# Antibody substitutions against an HNH nuclease domain-containing protein

The target is an HNH nuclease domain-containing protein: MPKTEEWLDCGPEFPGHQASSLGRIKNPKGKILTPRPHNGALRVDIGKRAVMVHDVILKTFSGNPPNLNYRVKHLNEDRTDNREENLMWAQRKASK

The starting antibody Fv, with heavy (HC) and light (LC) chains each numbered sequentially: VH: QVQLVQSGAEVKKPGSSVKVSCKASGYTFEDYNYEWVRQAPGQGLEWMGIIYLDTDDTDYNQRFKGRVTITADESTSTAYMELSSLRSEDTAVYYCARGDREYGTRLALWGQGTLVTVSS VL: DIVMTQTPLSLSVTPGQPASISCRSSQSLLISGDDFGLHWYLQKPGQSPQLLIYEASNRFSGVPDRFSGSGSGTDFTLKISRVEAEDVGVYYCMQDFQLPVTFGQGTKLEIK

A model of the two together, with the target as the first chain:
């Protein structure tokens, strides 16, 4: 059975927006945003700025990354699969 | 054939308004966002604004200070840009454009442009 | 507004020789990771602009492989490995990291 979709407020960085456990974003008017491909992942525009869907989802459900050396990792390696359970903060490798 | 076809050239007097149309064909109009860019003779490109068809939101370049209105009519697959209180410096070619869904880019497909001349 | 500054503003190139155009933004165009909101367009004489390079380094559909883009942060470069007669026109960089979308001033490429 698929998990029930949970919605949380995105907080002050994305005012009035909500993010879902299934990787959707809702604006202050209650409309679900249609994401667009960007480098194999998905992006949206929020507050006149480009953001990646995976950043919005993971920040909403798990908080900000510990520092700038962390990136979103998709556990199944599908960068379009933004379900909360598929995302984690992962530290960059040192020798990049 | 996938294309954007714009309305014809216009000559306007200062203080009047112009409404340029941008008709889409060959694809599902409402699957895209539409943007307007203008170019004064011999000058560079200036972004005017966007309409998001999924949310019906618009964003405008503040440089136009409420003189620009962008709308869309899904029943006719047509986007519109209206510029009011025209001045001579508004003489330009006005372009509509949309993104590309396969690559996720914006301003990928452009209309042919519409010359708007504002003169007394 | 993010200011986009191109250099040079004019470029005269012998056919078959390389060309390089620089674009500098007034603030970082990094969206996240290695993803930048920076793109390159060509406007040939009498035509609408056409997309060449998207997201700093990716060639758009139908763009010859002699065109390449590179850079990060605030500094980006478009290179043409061997200029051809059909490459004449005005090249613009564009950012869509933040609204309003802004373009560089343009670089006019002509054949010597």
């Amino acid at each position: 059975m698929p998990k029930t979709e949970e919605w949380l407020d995105c907080g002050p960085e994305f005012p009035g927006h909500q993010a879902s456990s299934l990787g959707r974003i809702k604006n202050p008017k209650g409309k679900i945003l249609t994401p667009r491909p960007h480098n194999g992942a998905l992006r949206v525009d929020i507050g006149k700025r480009a953001v990646m869907v995976h950043d919005v989802i993971l920040k909403t459900f798990s908080g900000n990354p510990p520092n700038l050396n962390y990136r979103v990792k998709h556990l199944n390696e599908d960068r379009t699969d933004n379900r909360e359970e598929n995302l984690m903060w992962a530290q960059r490798k040192a020798s990049k | 054939q996938v294309q954007l076809v714009q309305s014809g050239a216009e000559v306007k007097k200062p203080g009047s308004s112009v409404k340029v149309s941008c008709k889409a064909s060959g694809y599902t109009f409402e699957d895209y966002n539409y943007e307007w860019v203008r170019q004064a003779p011999g000058q560079g490109l200036e972004w005017m604004g966007i309409i998001y068809l999924d949310t019906d939101d618009t964003d405008y370049n503040q440089r136009f200070k409420g003189r620009v209105t962008i709308t869309a009519d899904e029943s006719t697959s047509t986007a519109y840009m209206e510029l009011s209180s025209l001045r001579s410096e508004d003489t330009a070619v006005y372009y509509c454009a949309r993104g590309d869904r396969e690559y996720g880019t914006r301003l990928a497909l452009w209309g042919q442009g519409t010359l708007v001349t504002v003169s007394s | 507004d993010i200011v986009m500054t191109q250099t040079p503003l004019s470029l005269s190139v012998t056919p078959g020789q390389p060309a390089s155009i620089s674009c500098r933004s007034s603030q970082s165009l990094l969206i996240s990771g290695d993803d930048f909101g920076l793109h390159w367009y060509l406007q040939k004489p009498g035509q609408s602009p056409q997309l060449l390079i998207y997201e700093a380094s990716n060639r758009f559909s139908g763009v010859p492989d002699r065109f390449s883009g590179s850079g990060s942060g605030t500094d980006f470069t478009l290179k043409i490995s061997r200029v051809e007669a059909e490459d004449v026109g005005v090249y613009y960089c564009m950012q869509d990291f933040q609204l309003p979308v802004t373009f560089g001033q343009g670089t006019k490429l002509e054949i010597k």

Every structure and outcome here is a computed prediction, not a laboratory measurement.

## HC G104V

Problem: HC Gly104, in CDR-H3, grazes target Pro37. Would G104V bind any differently from the parent sequence, meaning the best design so far?

Solution: Yes, predicted binding is far weaker. The mutant has no reliable placement on the target, possibly because a branched side chain does not fit.

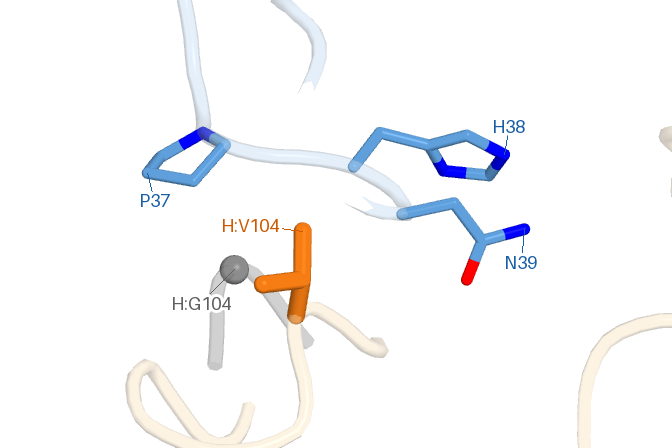
HC G104V, with the old residue gray, the new one orange, and target Pro37, His38 and Asn39 blue. Each close-up shows one of several predicted models, with close polar atoms joined by dashes; the text counts only contacts that most of the models share.

## HC G104K

Problem: Imagine a mutant differing only by HC G104K, at the glycine beside target Pro37. How would its affinity compare?

Solution: Predicted affinity is much lower, and the binding geometry is uncertain. Flexible lysine fails like valine, which suggests that branching is not the whole difficulty.

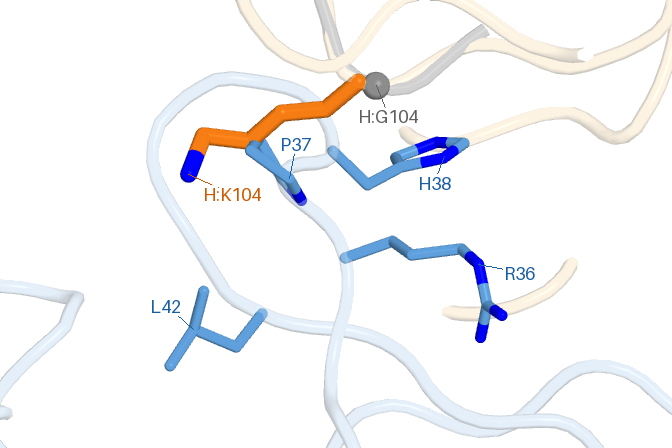
HC G104K laid onto the parent's pose, with target Arg36, Pro37 and His38.

## LC D34W

Problem: LC Asp34, in CDR-L1, forms a salt bridge with target Arg92. What would you anticipate from D34W?

Solution: A steep decline in predicted binding, with no dependable model of the complex. Bulky, neutral tryptophan cannot keep the charge pair, which may explain the loss.

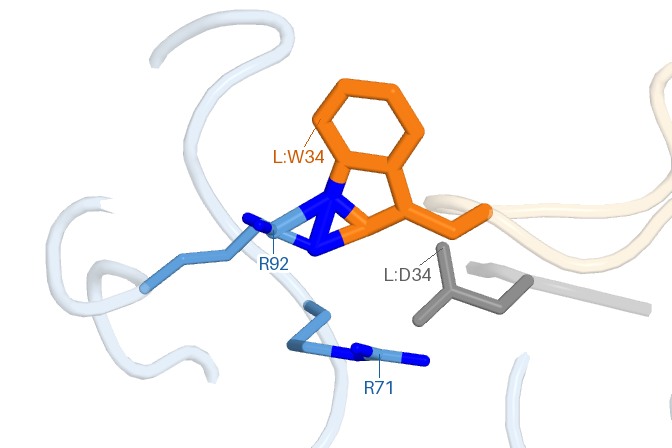
LC D34W with target Arg71 and Arg92.

## HC D57T

Problem: HC Asp57, in CDR-H2, makes a salt bridge to target Lys29. A colleague wonders whether D57T binds more poorly than the parent sequence. Does it?

Solution: Yes, far more poorly in the prediction. Its contacts cannot be assigned, but threonine's hydroxyl is probably no substitute for a negative charge facing lysine.

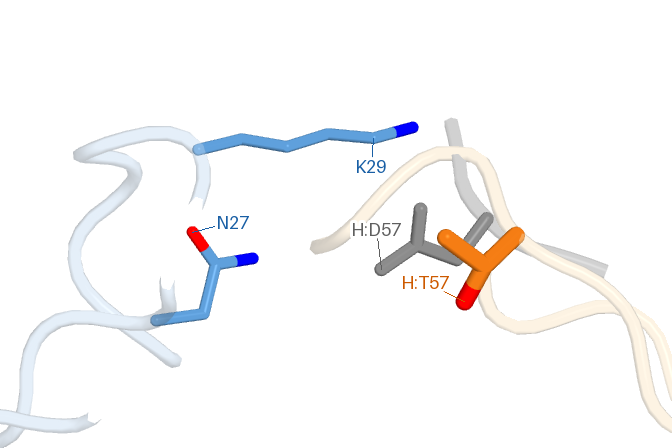
HC D57T with target Asn27 and Lys29.

## LC E55L

Problem: LC Glu55, in CDR-L2, rests against target His38 and Asn39, hydrogen bonding to the histidine and the asparagine's backbone. Would E55L be a gain or a loss?

Solution: A large predicted loss, leaving the complex poorly defined. Leucine's side chain cannot form hydrogen bonds, so this patch seems to need more than packing.

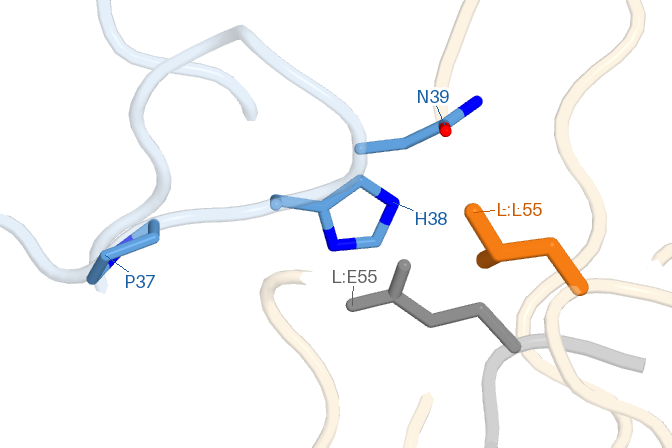
LC E55L with target Pro37, His38 and Asn39.

## LC L99E

Problem: LC Leu99, in CDR-L3, lies against target Lys48, and their backbones share a hydrogen bond. Does L99E damage binding?

Solution: It does; modelled binding suffers badly, and no convincing arrangement emerges. Although glutamate could attract lysine, nonpolar contact may matter more here, and HC Asp59 already pairs with that charge.

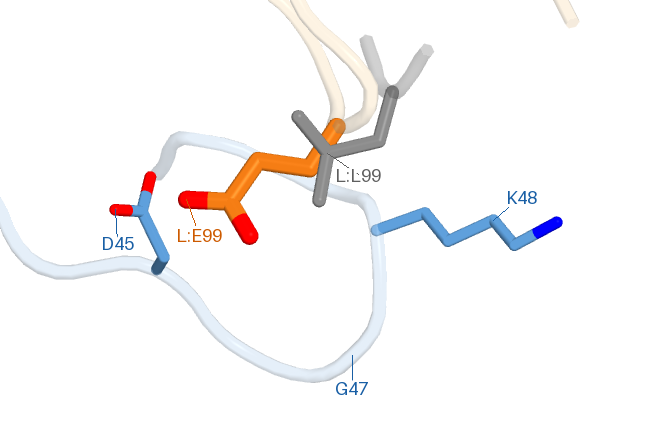
LC L99E with target Asp45, Gly47 and Lys48.

## HC D57Y

Problem: HC D57Y puts tyrosine where aspartate pairs with target Lys29. Would binding differ?

Solution: Yes, it is predicted to be much weaker, with no trustworthy pose. Two uncharged replacements of different sizes both fail, pointing to the missing salt bridge.

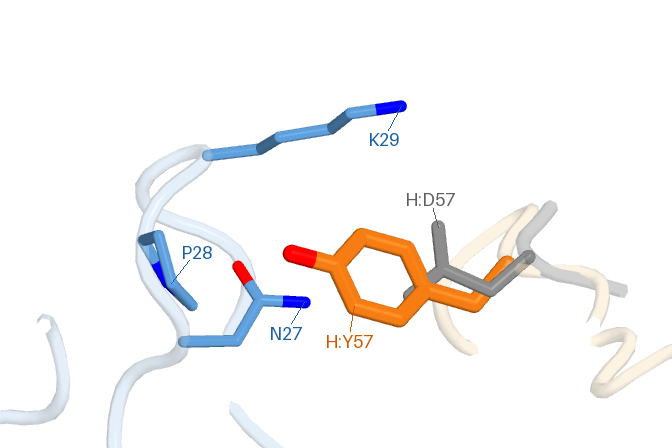
HC D57Y with target Asn27, Pro28 and Lys29.

## HC G104N

Problem: Suppose the only substitution is HC G104N, at the glycine that brushes target Pro37. How would affinity compare?

Solution: Computed affinity is far lower, and the interface is unresolved. Even a modest polar side chain is rejected, perhaps because space is tight or the loop needs glycine's backbone freedom.

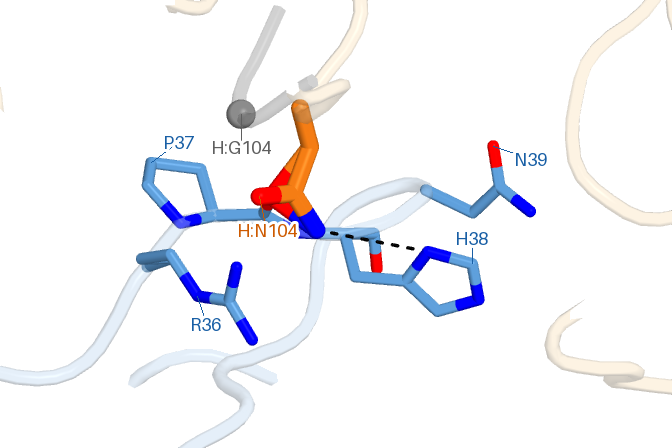
HC G104N with target Arg36, Pro37, His38 and Asn39.

## LC F97L

Problem: LC Phe97, in CDR-L3, leans on target Arg49 and hydrogen bonds backbone to backbone with target Ala50. What would you expect from F97L?

Solution: A large improvement in predicted binding, so F97L enters the parent sequence. Leucine keeps the Ala50 bond, though it lacks the Arg49 contact in this model. Target His38 gains packing from LC Ile31 and a backbone hydrogen bond with LC Phe36. The smaller side chain may let CDR-L1 settle closer to the target.

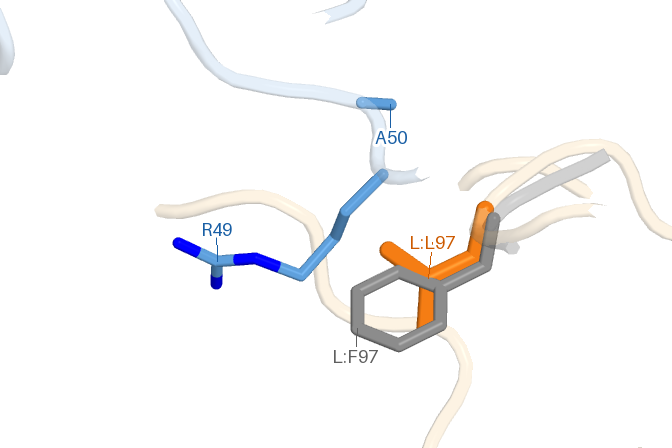
LC F97L with target Arg49 and Ala50.

## HC G104Y

Problem: In the new parent sequence, HC Gly104 makes a backbone hydrogen bond with target Arg36. A colleague asks whether G104Y binds better or worse. What is your opinion?

Solution: It is predicted to bind far worse, without a credible pose. Tyrosine joins valine, lysine and asparagine, suggesting that added bulk of any kind disturbs this loop.

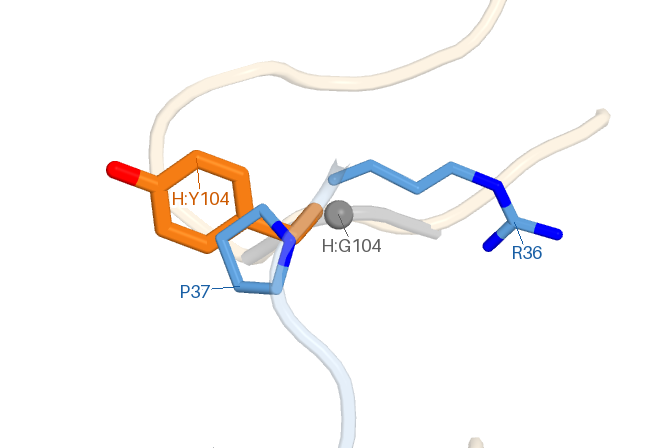
HC G104Y laid onto the parent's pose, with target Arg36 and Pro37.

## HC D57Y with LC Leu97

Problem: HC Asp57 still pairs with target Lys29. With LC F97L in place, is D57Y a gain or a loss?

Solution: Again a large predicted loss, with the antibody's placement in doubt. The improved LC apparently cannot make up for removing this salt bridge.

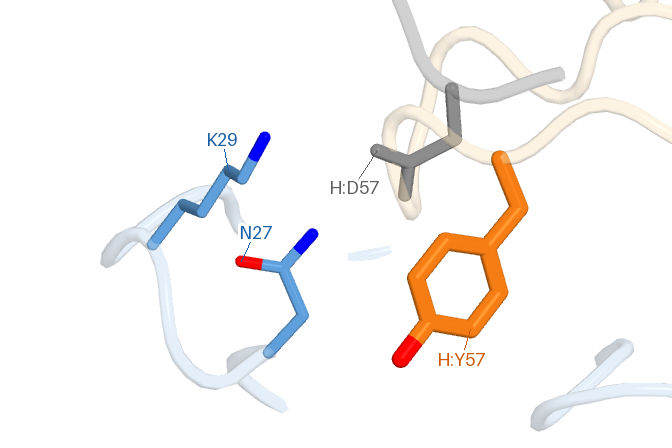
HC D57Y with target Asn27 and Lys29.

## HC G99D

Problem: HC Gly99, in CDR-H3, has no consistent contact with the target. Does G99D harm binding?

Solution: It does not; predicted binding improves, and G99D joins LC F97L in the parent sequence. The aspartate packs against target Arg36, and HC Tyr52 gains packing with target Asp45, while LC Asp96 loses a salt bridge to Arg36. A negative charge plausibly suits this arginine-rich area, although the new residue shows no salt bridge of its own.

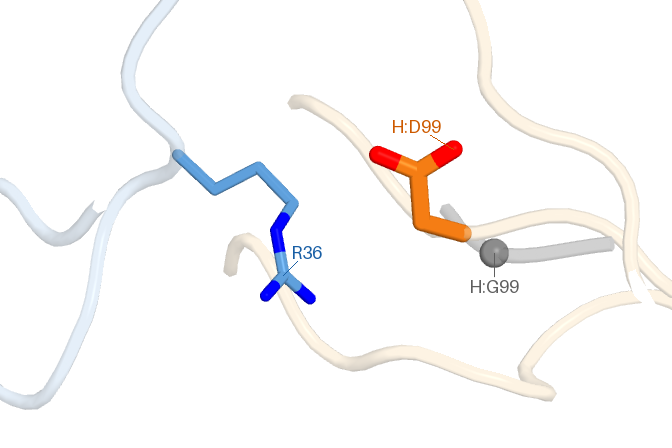
HC G99D with target Arg36.

## LC S32Q

Problem: LC Ser32, in CDR-L1, hydrogen bonds to Asp55 in a target helix. Would S32Q change binding?

Solution: Yes, modelled binding is far weaker. Glutamine touches Asp55 without the hydrogen bond. LC Asp35 also loses a salt bridge to target Arg79, and LC Phe36 its bond to target His38, as though the longer side chain displaces the loop.

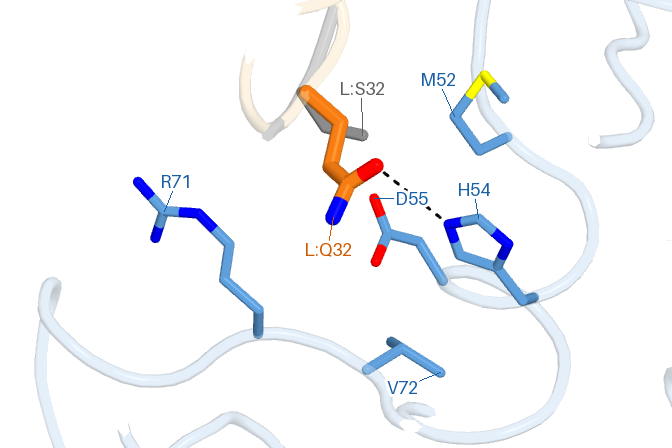
LC S32Q with target Met52, His54 and Asp55.

## HC Y103D

Problem: HC Tyr103, in CDR-H3, only skims target Pro37. How would the affinity of a Y103D mutant compare?

Solution: Predicted affinity is roughly unchanged, and the parent sequence keeps tyrosine. Aspartate finds no lasting partner on the target, so this side chain probably contributes little.

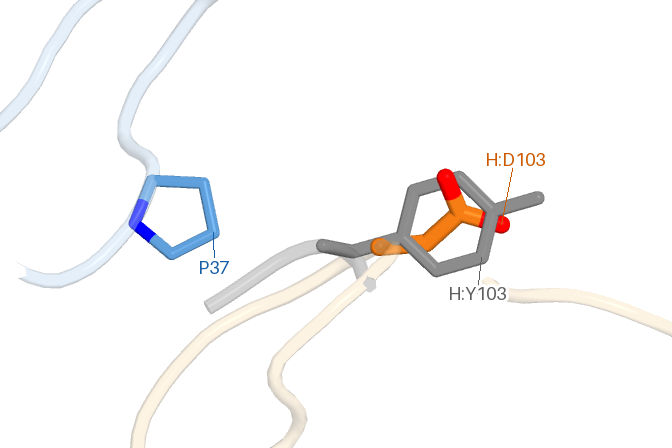
HC Y103D with target Pro37.

## LC D35M

Problem: LC Asp35, in CDR-L1, touches target His38, hydrogen bonds to target Asn39 and forms a salt bridge with target Arg79. What would you anticipate from D35M?

Solution: Essentially no change in predicted binding, so aspartate stays. Methionine lies against target His38, Asn39 and Met52, and HC Thr55 gains a backbone hydrogen bond with target Lys29. These contacts may offset the lost polar ones.

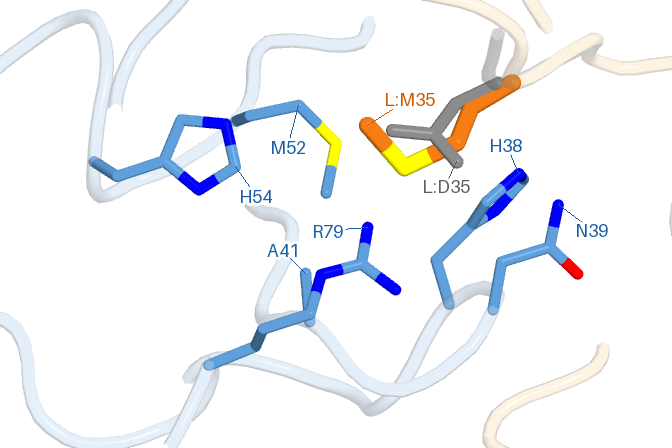
LC D35M with target His38, Asn39, Met52 and Arg79.

## LC L97Y

Problem: In the current parent sequence, LC Leu97 contacts target Arg49 and keeps its backbone bond to target Ala50. A colleague wants your view: does L97Y bind more poorly, more strongly or comparably?

Solution: More poorly, by prediction, so leucine stays. Tyrosine retains both local contacts, but packing is lost between LC Ile31 and target His38, and between HC Tyr52 and target Asp45. Both aromatic residues trail leucine, suggesting that a ring here hinders the fit elsewhere.

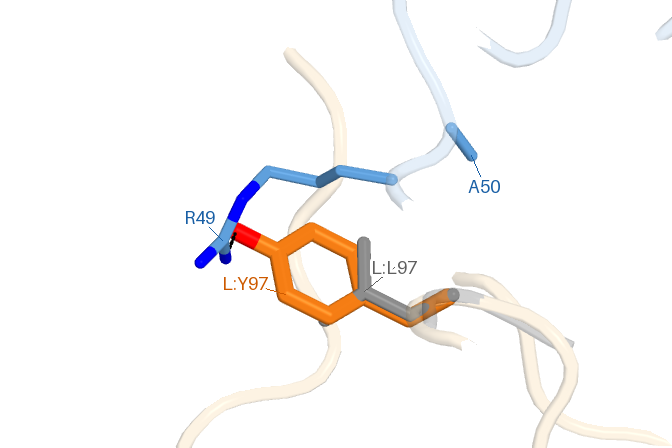
LC L97Y with target Arg49 and Ala50.

## What the target wants from a binder

The best design carries LC F97L + HC G99D and is predicted to bind far better than the start, with a confidently modelled interface: VH: QVQLVQSGAEVKKPGSSVKVSCKASGYTFEDYNYEWVRQAPGQGLEWMGIIYLDTDDTDYNQRFKGRVTITADESTSTAYMELSSLRSEDTAVYYCARDDREYGTRLALWGQGTLVTVSS VL: DIVMTQTPLSLSVTPGQPASISCRSSQSLLISGDDFGLHWYLQKPGQSPQLLIYEASNRFSGVPDRFSGSGSGTDFTLKISRVEAEDVGVYYCMQDLQLPVTFGQGTKLEIK

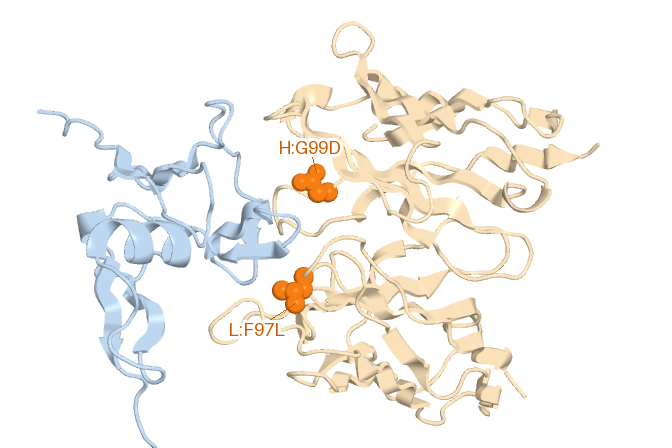
The final complex, with the target pale blue, the binder pale orange and the substituted side chains as orange spheres.

The predictions favor acidic residues facing the target's basic ones: HC Asp57 at Lys29, HC Asp59 at Lys48, HC Asp99 at Arg36 and LC Asp96 at Arg43. Of these, only HC positions 57 and 99 are tested by substitution. Other untested contacts include HC Tyr52 and HC Arg106 at target Asp45, and HC Asp54 at target Thr34.

On the LC, they favor hydrogen bonding from Glu55 and a small Ser32, and leucines at 97 and 99 along target Lys48 to Ala50, with LC Ile31 packing nearby. HC position 103 and LC position 35 each tolerate the one replacement tried.

They argue against replacing HC Gly104, neutralizing HC Asp57, lengthening LC Ser32, making LC Glu55 nonpolar, or placing a ring at LC 97 or an acid at LC 99. Tryptophan at LC 34 is also disfavored, although that aspartate's original salt bridge is absent from the final interface.